# Nanobody substitutions at a helical surface of a PAS domain protein

The nanobody covers a largely helical surface on a PAS domain-containing protein from Alphaproteobacteria. Alanine, leucine, tyrosine and proline give this patch a nonpolar middle, and charged side chains line its edges. The structures and binding outcomes described here are all computed, with no affinity measurements behind them.

Target sequence: MTHLDPTSFTCEKQRELYAYWLKVRGESSMPSRKDINPMDIPHLLSSIWMADVLHGDPVGFKARLFGTDLVRAFQLEATDRRLDEFSFTGGIIKRMTALVETRQPYFWKGPFPFETDDFKSYSTVSLPLSNDDKVVNIIICSVHFYS

Starting nanobody: AVQLQASGGGFVQPGGSLRLSCAASGFTFRIFDMGWFRQAPGKEREFVSAINSNGGSTYYADSVKGRFTISRDNSKNTVYLQMNSLRAEDTATYYCARRPPTPASLYGTGVGVDVWGQGTQVTVSS

Backbone model:
């Protein structure tokens, strides 16, 4: 249904992940986690993170995979931690909650939440995964840090 | 850097044949759909042909069906266009295009193409 415009993404790695997600979902609206094979996309893994969706009221998120580019940029390792533990994640949680409700991928860009000399902005392509093509259980994201 | 390098154009007489090649680099070729578009001077770019990422499905503009054949070799990161029974109206610059996997109904629109090659000239003249 909804189609992202990959020419609006800020880097090639985001375009490749989006194309891969489209390829492996086939005729379904969302691929499952089992459809994602890291050996198909090894050069993208450092810029990727994944969140488990913790269904409840309100819905929550727990980082499952946190690529090394993200560890370096945020100066933290988020794997196995809930996103609501961190003060900077309110916008991230809001956008991911909308993704779970709509089952639609999104692209977003904005200012980086911490002061640093290396970059001022970041962007994300966030893509839903589902085991049953109905309920989103995982979100896979490609993140690009830039000035 | 992502590149699409088209080659194989040239001068040919009506009824002749040419084979275009498009060599891809800088990305994981086997993930993407590929296509050929063309543009004659003073005209808008138009769809010629498309092939899905694994080569299992091919699509053609009505004006080229039965005369042109698209193929790809994922081991060589290359897409091809075999052009037979060429006509003067096939004269154009031919562009290789990359697209994320796309429903066939959108191939003819150019929507979703995220990389264009520089093109190769085909001139059909007596």
């Amino acid at each position: 249904m909804t189609h992202l415009d990959p020419t609006s993404f800020t880097c090639e790695k985001q375009r490749e992940l989006y194309a891969y997600w489209l390829k492996v979902r086939g005729e379904s609206s969302m691929p499952s986690r089992k459809d994602i094979n890291p050996m198909d996309i090894p050069h993208l893994l450092s810029s990727i993170w994944m969140a488990d969706v913790l269904h409840g009221d309100p819905v929550g998120f727990k980082a499952r995979l946190f690529g090394t580019d993200l560890v370096r940029a945020f100066q933290l390792e988020a794997t196995d931690r809930r996103l609501d533990e961190f003060s900077f994640t309110g916008g991230i949680i809001k956008r991911m909650t909308a993704l779970v409700e709509t089952r639609q991928p999104y692209f977003w860009k904005g200012p980086f939440p911490f002061e640093t000399d290396d970059f001022k902005s970041y962007s994300t392509v966030s893509l839903p995964l589902s085991n049953d093509d109905k309920v989103v259980n995982i979100i896979i994201c490609s993140v690009h840090f830039y000035s | 850097a992502v590149q699409l390098q088209a080659s194989g154009g040239g001068f040919v007489q009506p009824g002749g044949s040419l084979r275009l090649s498009c060599a891809a680099s800088g990305f994981t070729f086997r993930i993407f759909d590929m296509g050929w578009f063309r543009q004659a001077p003073g005209k808008e770019r138009e769809f010629v042909s498309a092939i899905n990422s694994n080569g299992g499905s091919t699509y053609y503009a009505d004006s080229v069906k039965g005369r042109f054949t698209i193929s790809r070799d994922n081991s060589k990161n290359t897409v091809y266009l075999q052009m037979n029974s060429l006509r003067a109206e096939d004269t154009a610059t031919y562009y290789c295009a990359r697209r994320p996997p796309t429903p066939a109904s959108l191939y003819g629109t150019g929507v979703g193409v995220d990389v264009w090659g520089q093109g190769t000239q085909v001139t059909v003249s007596s």

Residues are numbered sequentially along each chain, without an antibody numbering scheme. At the start, binder Ile31 and Phe32 in CDR1 and Pro100 and Pro101 in CDR3 gather around target Ala19. At the edges, binder Arg98 pairs with target Glu12, binder Arg30 pairs with target Asp40, and binder Ser53 hydrogen-bonds to target Lys23. Each mutant is made from and compared with the parent, the best design up to that point.

Mutant 1. The substitution p.Pro101Gly removes a CDR3 ring that rests against target Ala19, Leu22 and Lys23. The mutant is predicted to bind more weakly and is set aside. Gly101 only grazes Leu22. CDR1 gains contact with target Glu16, but binder Arg30 loses its salt bridge and binder Ser53 its hydrogen bond. Proline probably supplies both nonpolar surface and loop stiffness, and glycine offers neither.

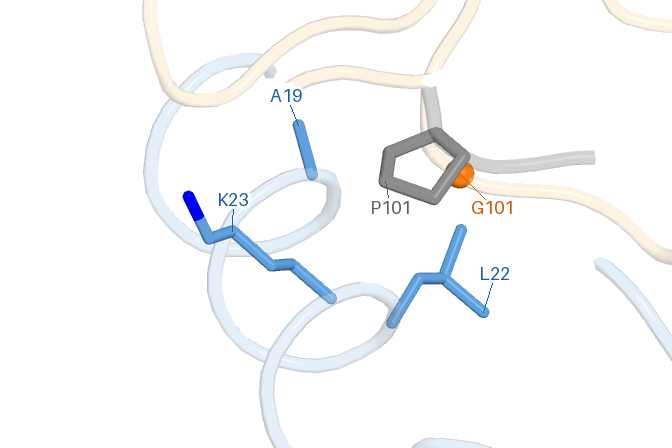
The p.Pro101Gly site, with the old side chain in gray, the new residue in orange, and target Ala19, Leu22 and Lys23 in blue. In every panel, a dashed line is a polar contact in that particular model; the discussion ignores those that don't recur across predictions.

Mutant 2. In p.Leu106Arg, a CDR3 leucine with no lasting target contact becomes arginine. The modelled interaction gets stronger, and this design becomes the parent. Arg106 has no stable partner on the target either, although binder Phe27 now lies against target Glu16 and binder Thr28 gains a hydrogen bond to it. How a change at 106 brings this about is not apparent from the contacts.

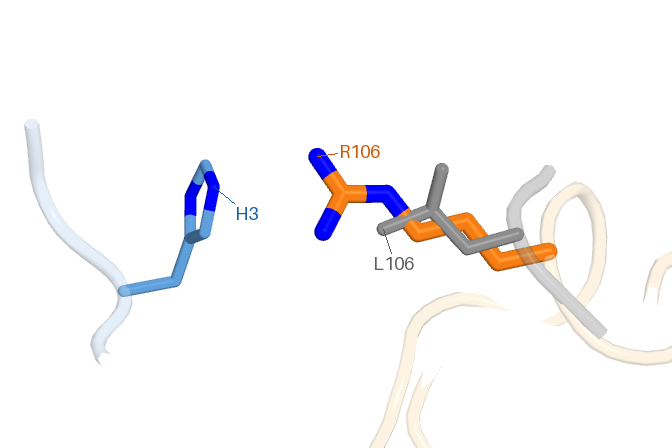
The p.Leu106Arg site, shown with target His3.

Mutant 3. The CDR2 serine that hydrogen-bonds to target Lys23 is replaced in p.Ser53Glu. Predicted binding is much weaker, so the parent stays. Glu53 lies along Lys23 and forms a salt bridge with it, but the contacts that binder Phe27 and Thr28 had gained with target Glu16 disappear. Fitting in the longer side chain may shift CDR1, at a cost that an exposed charge pair cannot repay.

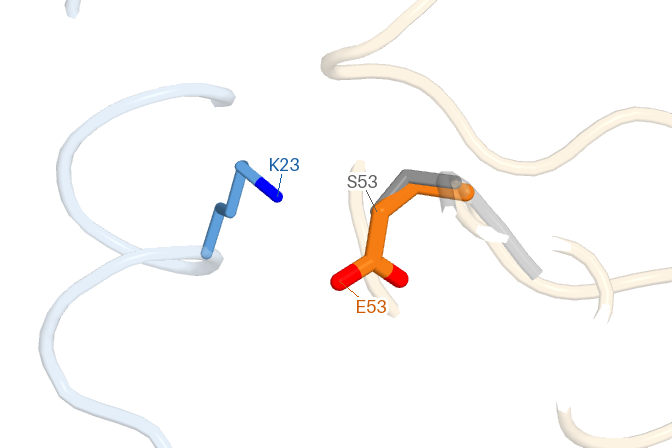
The p.Ser53Glu site, shown with target Lys23.

Mutant 4. With p.Ser53Trp, the same hydrogen-bond partner of target Lys23 becomes a large aromatic residue. The substitution is predicted to be harmful and is not kept. Trp53 leans on the lysine without a hydrogen bond, and binder Phe27 comes away from target Glu16. Bulk seems a poor exchange for the small hydroxyl.

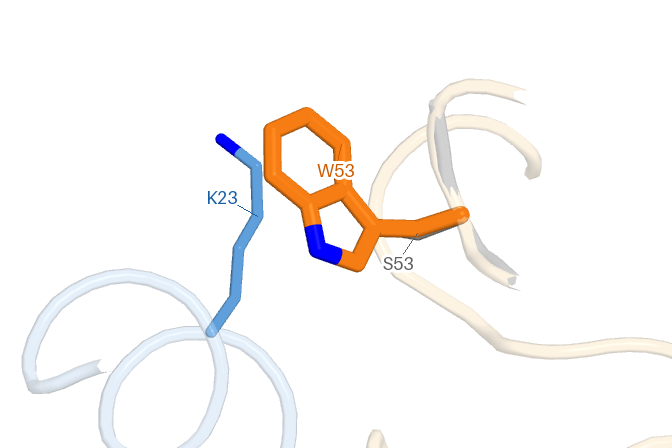
The p.Ser53Trp site, shown with target Lys23.

Mutant 5. The pair p.Ser53Asp/p.Pro101Tyr changes both the serine bonded to target Lys23 and the proline lying on target Ala19, Leu22 and Lys23. The modelled interaction gets far weaker, and the parent is retained. The nanobody cannot be placed reliably on the target, so new contacts cannot be described. Either substitution, or both, could be responsible.

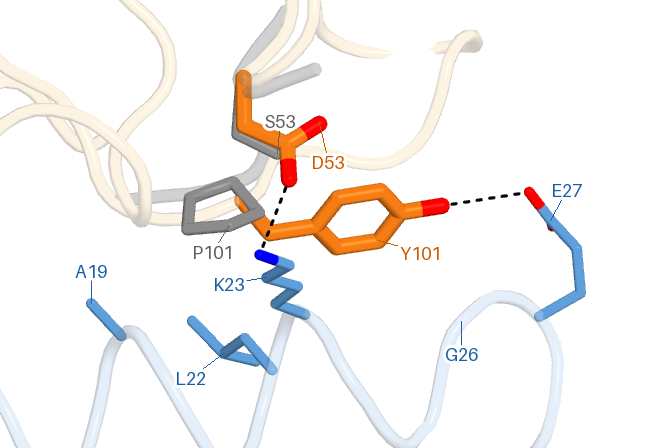
The p.Ser53Asp/p.Pro101Tyr sites, with target Ala19, Leu22, Lys23, Gly26 and Glu27.

Mutant 6. In CDR1, p.Ile31Tyr replaces a side chain that sits against target Ala19 and Tyr20. Predicted binding is essentially unchanged, and the parent keeps isoleucine. Tyr31 reaches target Tyr20, Lys23 and Asp40 and hydrogen-bonds to the Asp40 backbone. Binder Arg30 gives up its bonds to Asp40 while its backbone bonds to Lys23, and binder Asp114 meets target Pro6 and Arg15. The gains and losses appear to cancel.

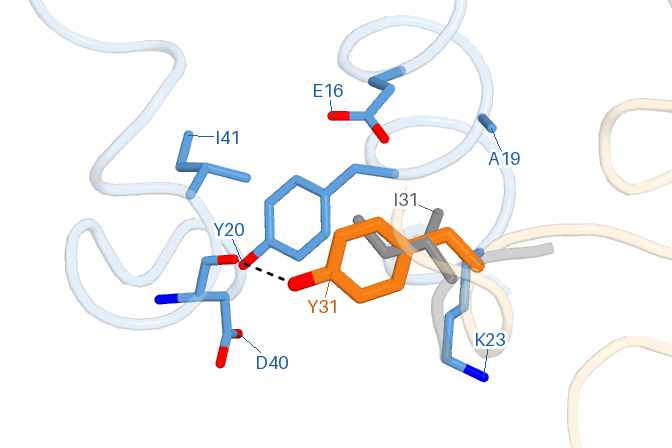
The p.Ile31Tyr site, with target Glu16, Ala19, Tyr20, Lys23, Asp40 and Ile41.

Mutant 7. The substitution p.Phe27Met exchanges the CDR1 ring that touches target Glu16 for a flexible, unbranched chain. It is predicted to be harmless but no real gain, so it is not carried forward. Met27 only brushes target Glu12 and Glu16, and binder Arg30 loses its salt bridge to target Asp40. This suggests that neither that bridge nor close packing from position 27 is essential.

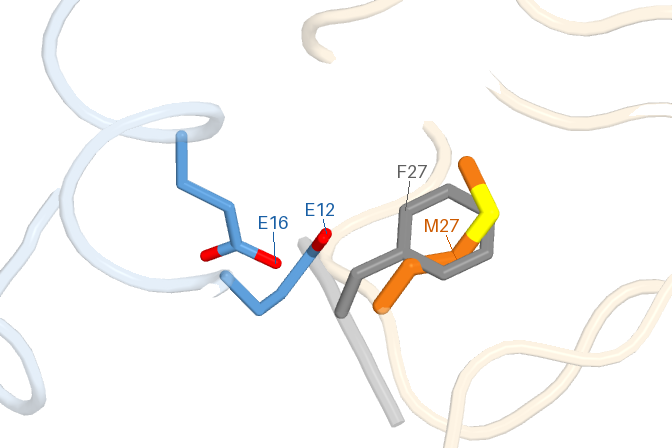
The p.Phe27Met site, with target Glu12 and Glu16.

Mutant 8. In p.Ser53Gln, a longer, neutral amide replaces the hydroxyl bonded to target Lys23. This mutant is predicted to bind more weakly and is dropped. Gln53 makes only faint contact with Lys23. Binder Asp114 gains contact with target Pro6, but binder Phe27 leaves target Glu16 and the Arg30 salt bridge opens. Since glutamate, tryptophan and glutamine differ so much in chemistry, their size is the likely shared problem.

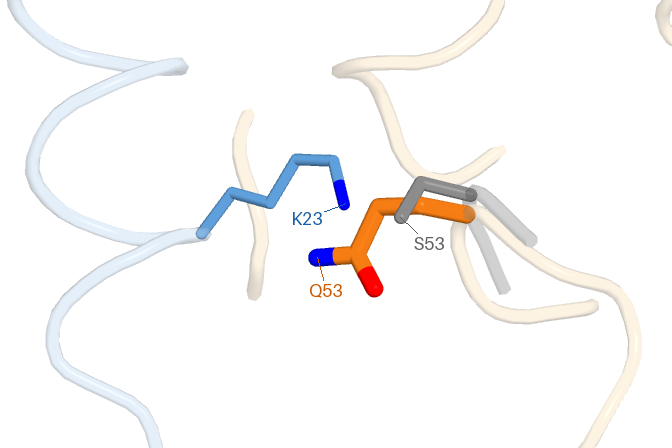
The p.Ser53Gln site, shown with target Lys23.

Mutant 9. At the base of CDR3, p.Arg98Ile removes the arginine that forms a salt bridge with target Glu12. The substitution is predicted to be very harmful, and arginine stays. No dependable bound arrangement emerges. Isoleucine is shorter and uncharged, so a lost anchor at Glu12 is a plausible cause, though a change in loop shape could also contribute.

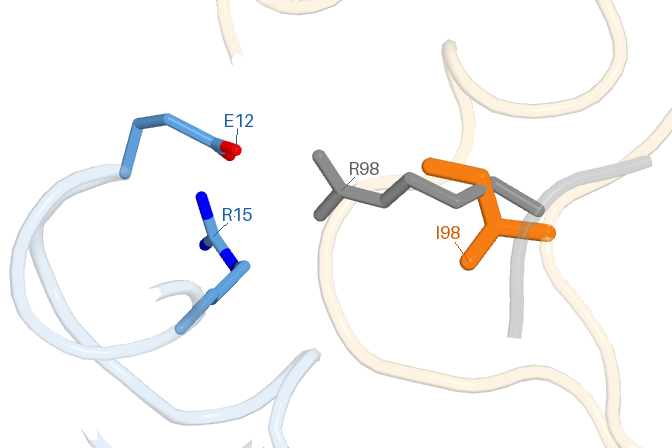
The p.Arg98Ile mutant laid onto the parent's pose, with target Glu12 and Arg15.

Mutant 10. The substitution p.Phe32Tyr adds a hydroxyl to the CDR1 ring lying over target Glu16 and Ala19. The modelled interaction becomes much weaker, leaving the parent in place. Tyr32 still touches Ala19 and hydrogen-bonds to the backbone of target Arg15, but neither it nor binder Phe27 packs against Glu16. The ring probably sits too close to the helix to take a hydroxyl without disturbing its surroundings.

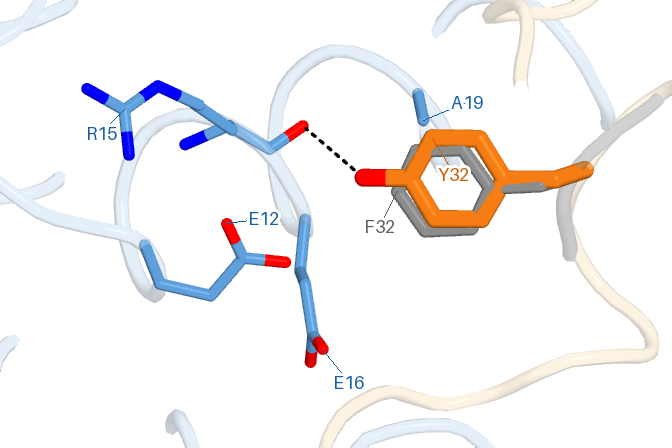
The p.Phe32Tyr site, with target Glu12, Arg15, Glu16 and Ala19.

Mutant 11. With p.Phe27Val, a short, branched side chain takes the place of the ring beside target Glu16. The mutant is predicted to bind far more weakly and is discarded. Its position on the target is too uncertain to assign contacts. Because methionine is tolerated with little target contact, valine may instead fail to support the shape of CDR1.

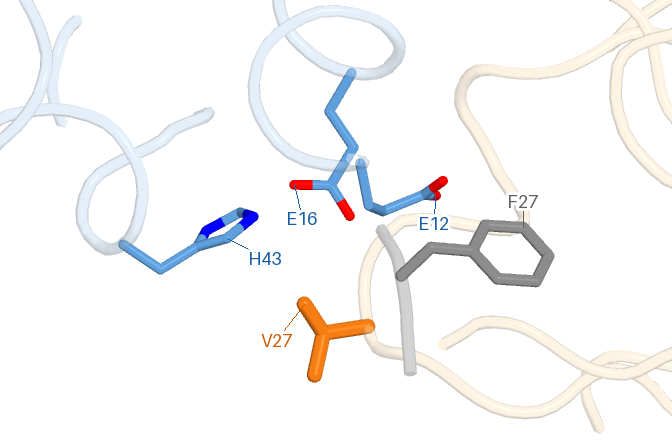
The p.Phe27Val site, with target Glu12, Glu16 and His43.

Mutant 12. In CDR3, p.Pro101Ala/p.Arg106Pro removes the proline on target Ala19, Leu22 and Lys23 and introduces one at a position with no regular target contact. Together they are predicted to be strongly harmful, and neither is kept. The model gives no trustworthy placement. Losing the Pro101 ring would fit the glycine result, but this mutant also loses Arg106 and constrains the backbone there, so the effects cannot be separated.

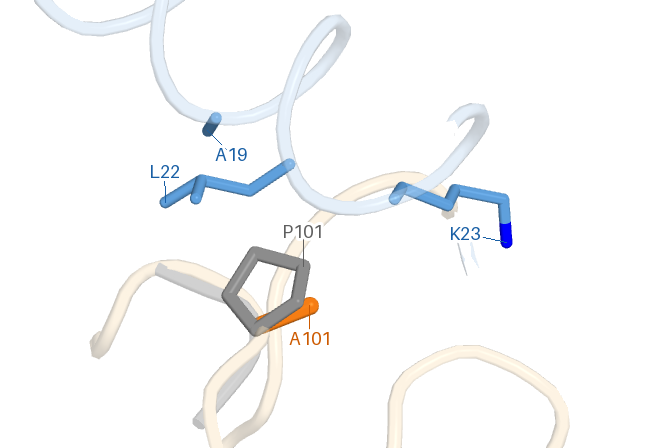
The p.Pro101Ala site, with target Ala19, Leu22 and Lys23.

Mutant 13. The pair p.Ile31Leu/p.Ala104Pro alters the CDR1 isoleucine on target Ala19 and Tyr20 and a CDR3 alanine that has no consistent target contact. The mutant is predicted to bind more tightly and becomes the parent. Leu31 lies against target Glu16 and Tyr20, while Pro104 stays out of the interface. Binder Arg30 gains a backbone hydrogen bond to target Lys23 but loses its salt bridge, binder Phe27 loosens from Glu16, and binder Arg98 comes near the like charge of target Arg15. A better fit of leucine or a stiffer CDR3 might outweigh these costs, but neither substitution is tested alone.

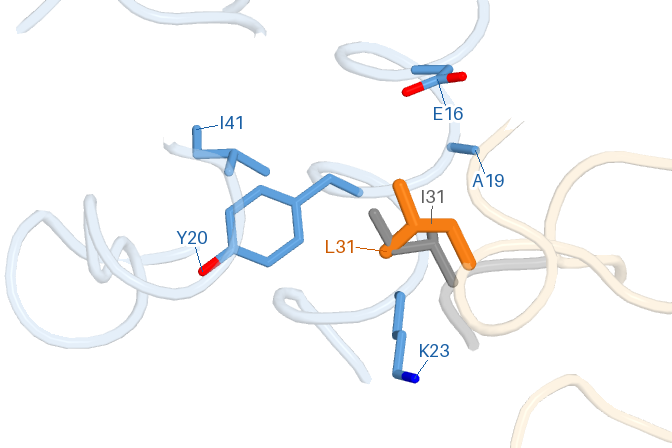
The p.Ile31Leu site, with target Glu16, Ala19, Tyr20, Lys23 and Ile41.

Mutant 14. In p.Pro103Tyr/p.Val113Tyr, tyrosines replace a CDR3 proline that touches target Met1 and a valine that skims target Thr7. Predicted binding falls sharply, and the parent is unchanged. Tyr103 lies against target Gly26 and Glu27, Tyr113 finds no stable partner, and binder Pro100 loses contact with target Leu22. One or both tyrosines may draw CDR3 away from its seat on the nonpolar patch.

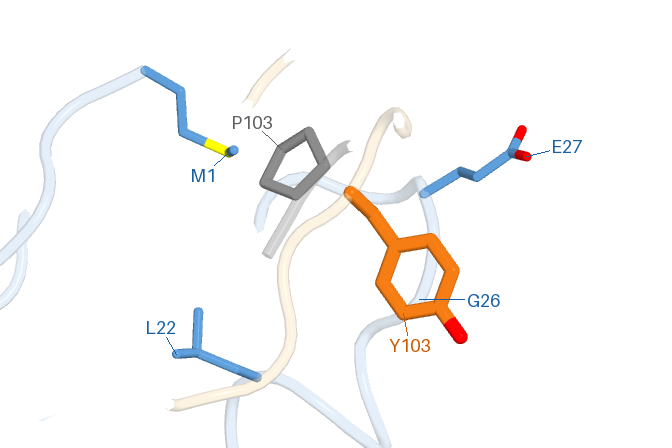
The p.Pro103Tyr site, with target Met1, Leu22, Gly26 and Glu27.

Mutant 15. The substitution p.Phe27Leu replaces a ring that, in this parent, only lightly touches target Glu12 and Glu16. The modelled interaction gets much weaker, so phenylalanine remains. Leu27 makes no lasting target contact. Binder Thr28 now rests against Glu16 but loses its backbone hydrogen bond there and its hydrogen bond to target His43, and binder Leu31 leaves Glu16. New contacts from binder Pro100 to target Tyr18 and from binder Asp114 to target Arg15 do not compensate. As with valine, a branched side chain may distort CDR1.

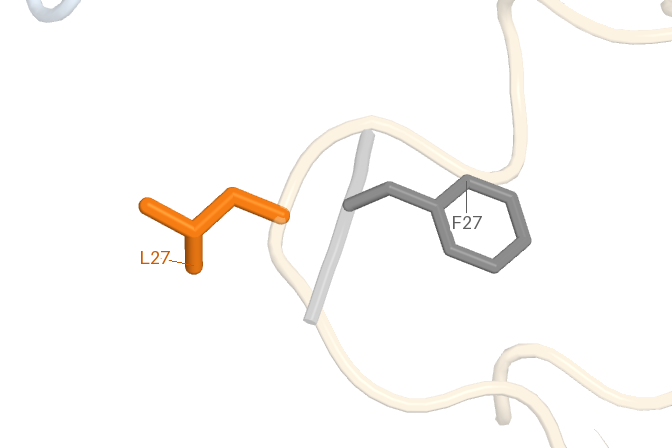
The p.Phe27Leu site with the parent laid onto the mutant's pose, where no target residue is near enough to be drawn.

Mutant 16. The set p.Asn52Asp/p.Pro100Phe/p.Thr102Gly changes the CDR3 proline on target Pro6, Ala19 and Leu22, along with a CDR2 asparagine and a CDR3 threonine that lack steady partners on the target. The combination is predicted to be helpful and is adopted. Phe100 keeps the proline's contacts and extends to target Arg15 and Tyr18, while Asp52 and Gly102 remain out of steady contact. Binder Asn54 now hydrogen-bonds to target Lys23, binder Ser53 packs against that lysine, and binder Thr28 settles against target His43. Fuller coverage of the nonpolar patch by the ring is a plausible reason, but the other substitutions may contribute through loop shape.

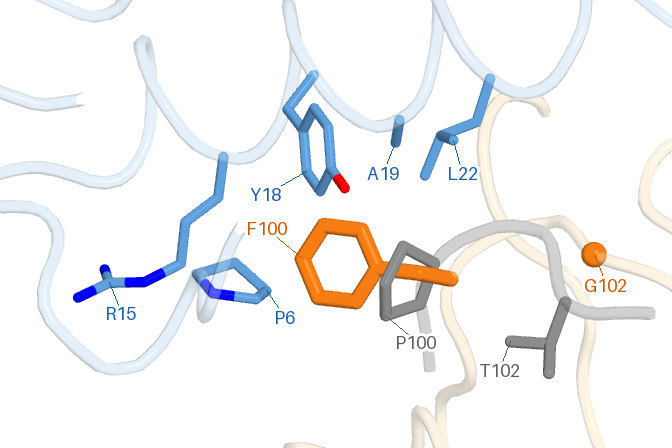
The p.Pro100Phe/p.Thr102Gly sites, with target Pro6, Arg15, Tyr18, Ala19 and Leu22.

The best design overall is mutant 16, which is predicted to bind far more tightly than the starting nanobody. It carries p.Ile31Leu/p.Asn52Asp/p.Pro100Phe/p.Thr102Gly/p.Ala104Pro/p.Leu106Arg.

Final nanobody: AVQLQASGGGFVQPGGSLRLSCAASGFTFRLFDMGWFRQAPGKEREFVSAIDSNGGSTYYADSVKGRFTISRDNSKNTVYLQMNSLRAEDTATYYCARRFPGPPSRYGTGVGVDVWGQGTQVTVSS

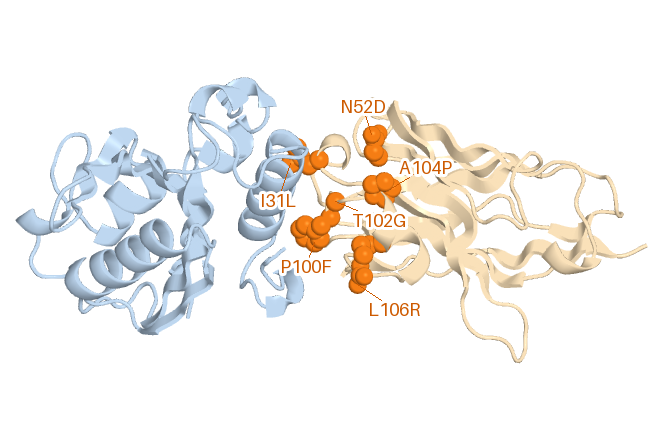
The whole final complex, with the target in pale blue, the binder in pale orange, and side chains that differ from the start as orange spheres.

Against this target, the predictions favor a binder that covers the helix around target Ala19 with nonpolar side chains. In the best design these are an aromatic ring at binder position 100, proline at 101, phenylalanine at 32 and leucine at 31, a position that also tolerates isoleucine and tyrosine. Around that center they favor binder Arg98 opposite target Glu12, binder Thr28 bonded to target Glu16 and His43, and small polar residues, Ser53 and Asn54, beside target Lys23. Binder Arg30 contributes hydrogen bonds, while its salt bridge appears dispensable. Away from the interface, Arg106 is favored over leucine on its own. Leu31, Asp52, Phe100, Gly102 and Pro104 are supported only as parts of combinations.

The predictions disfavor larger side chains at binder position 53, tyrosine at 32, isoleucine at 98 and loss of the proline at 101. At 27 they accept phenylalanine or methionine but not valine or leucine, even though that position has little contact with the target. They also favor preserving the fit of CDR1 around target Glu16 over adding a salt bridge or hydrogen bond that disturbs it.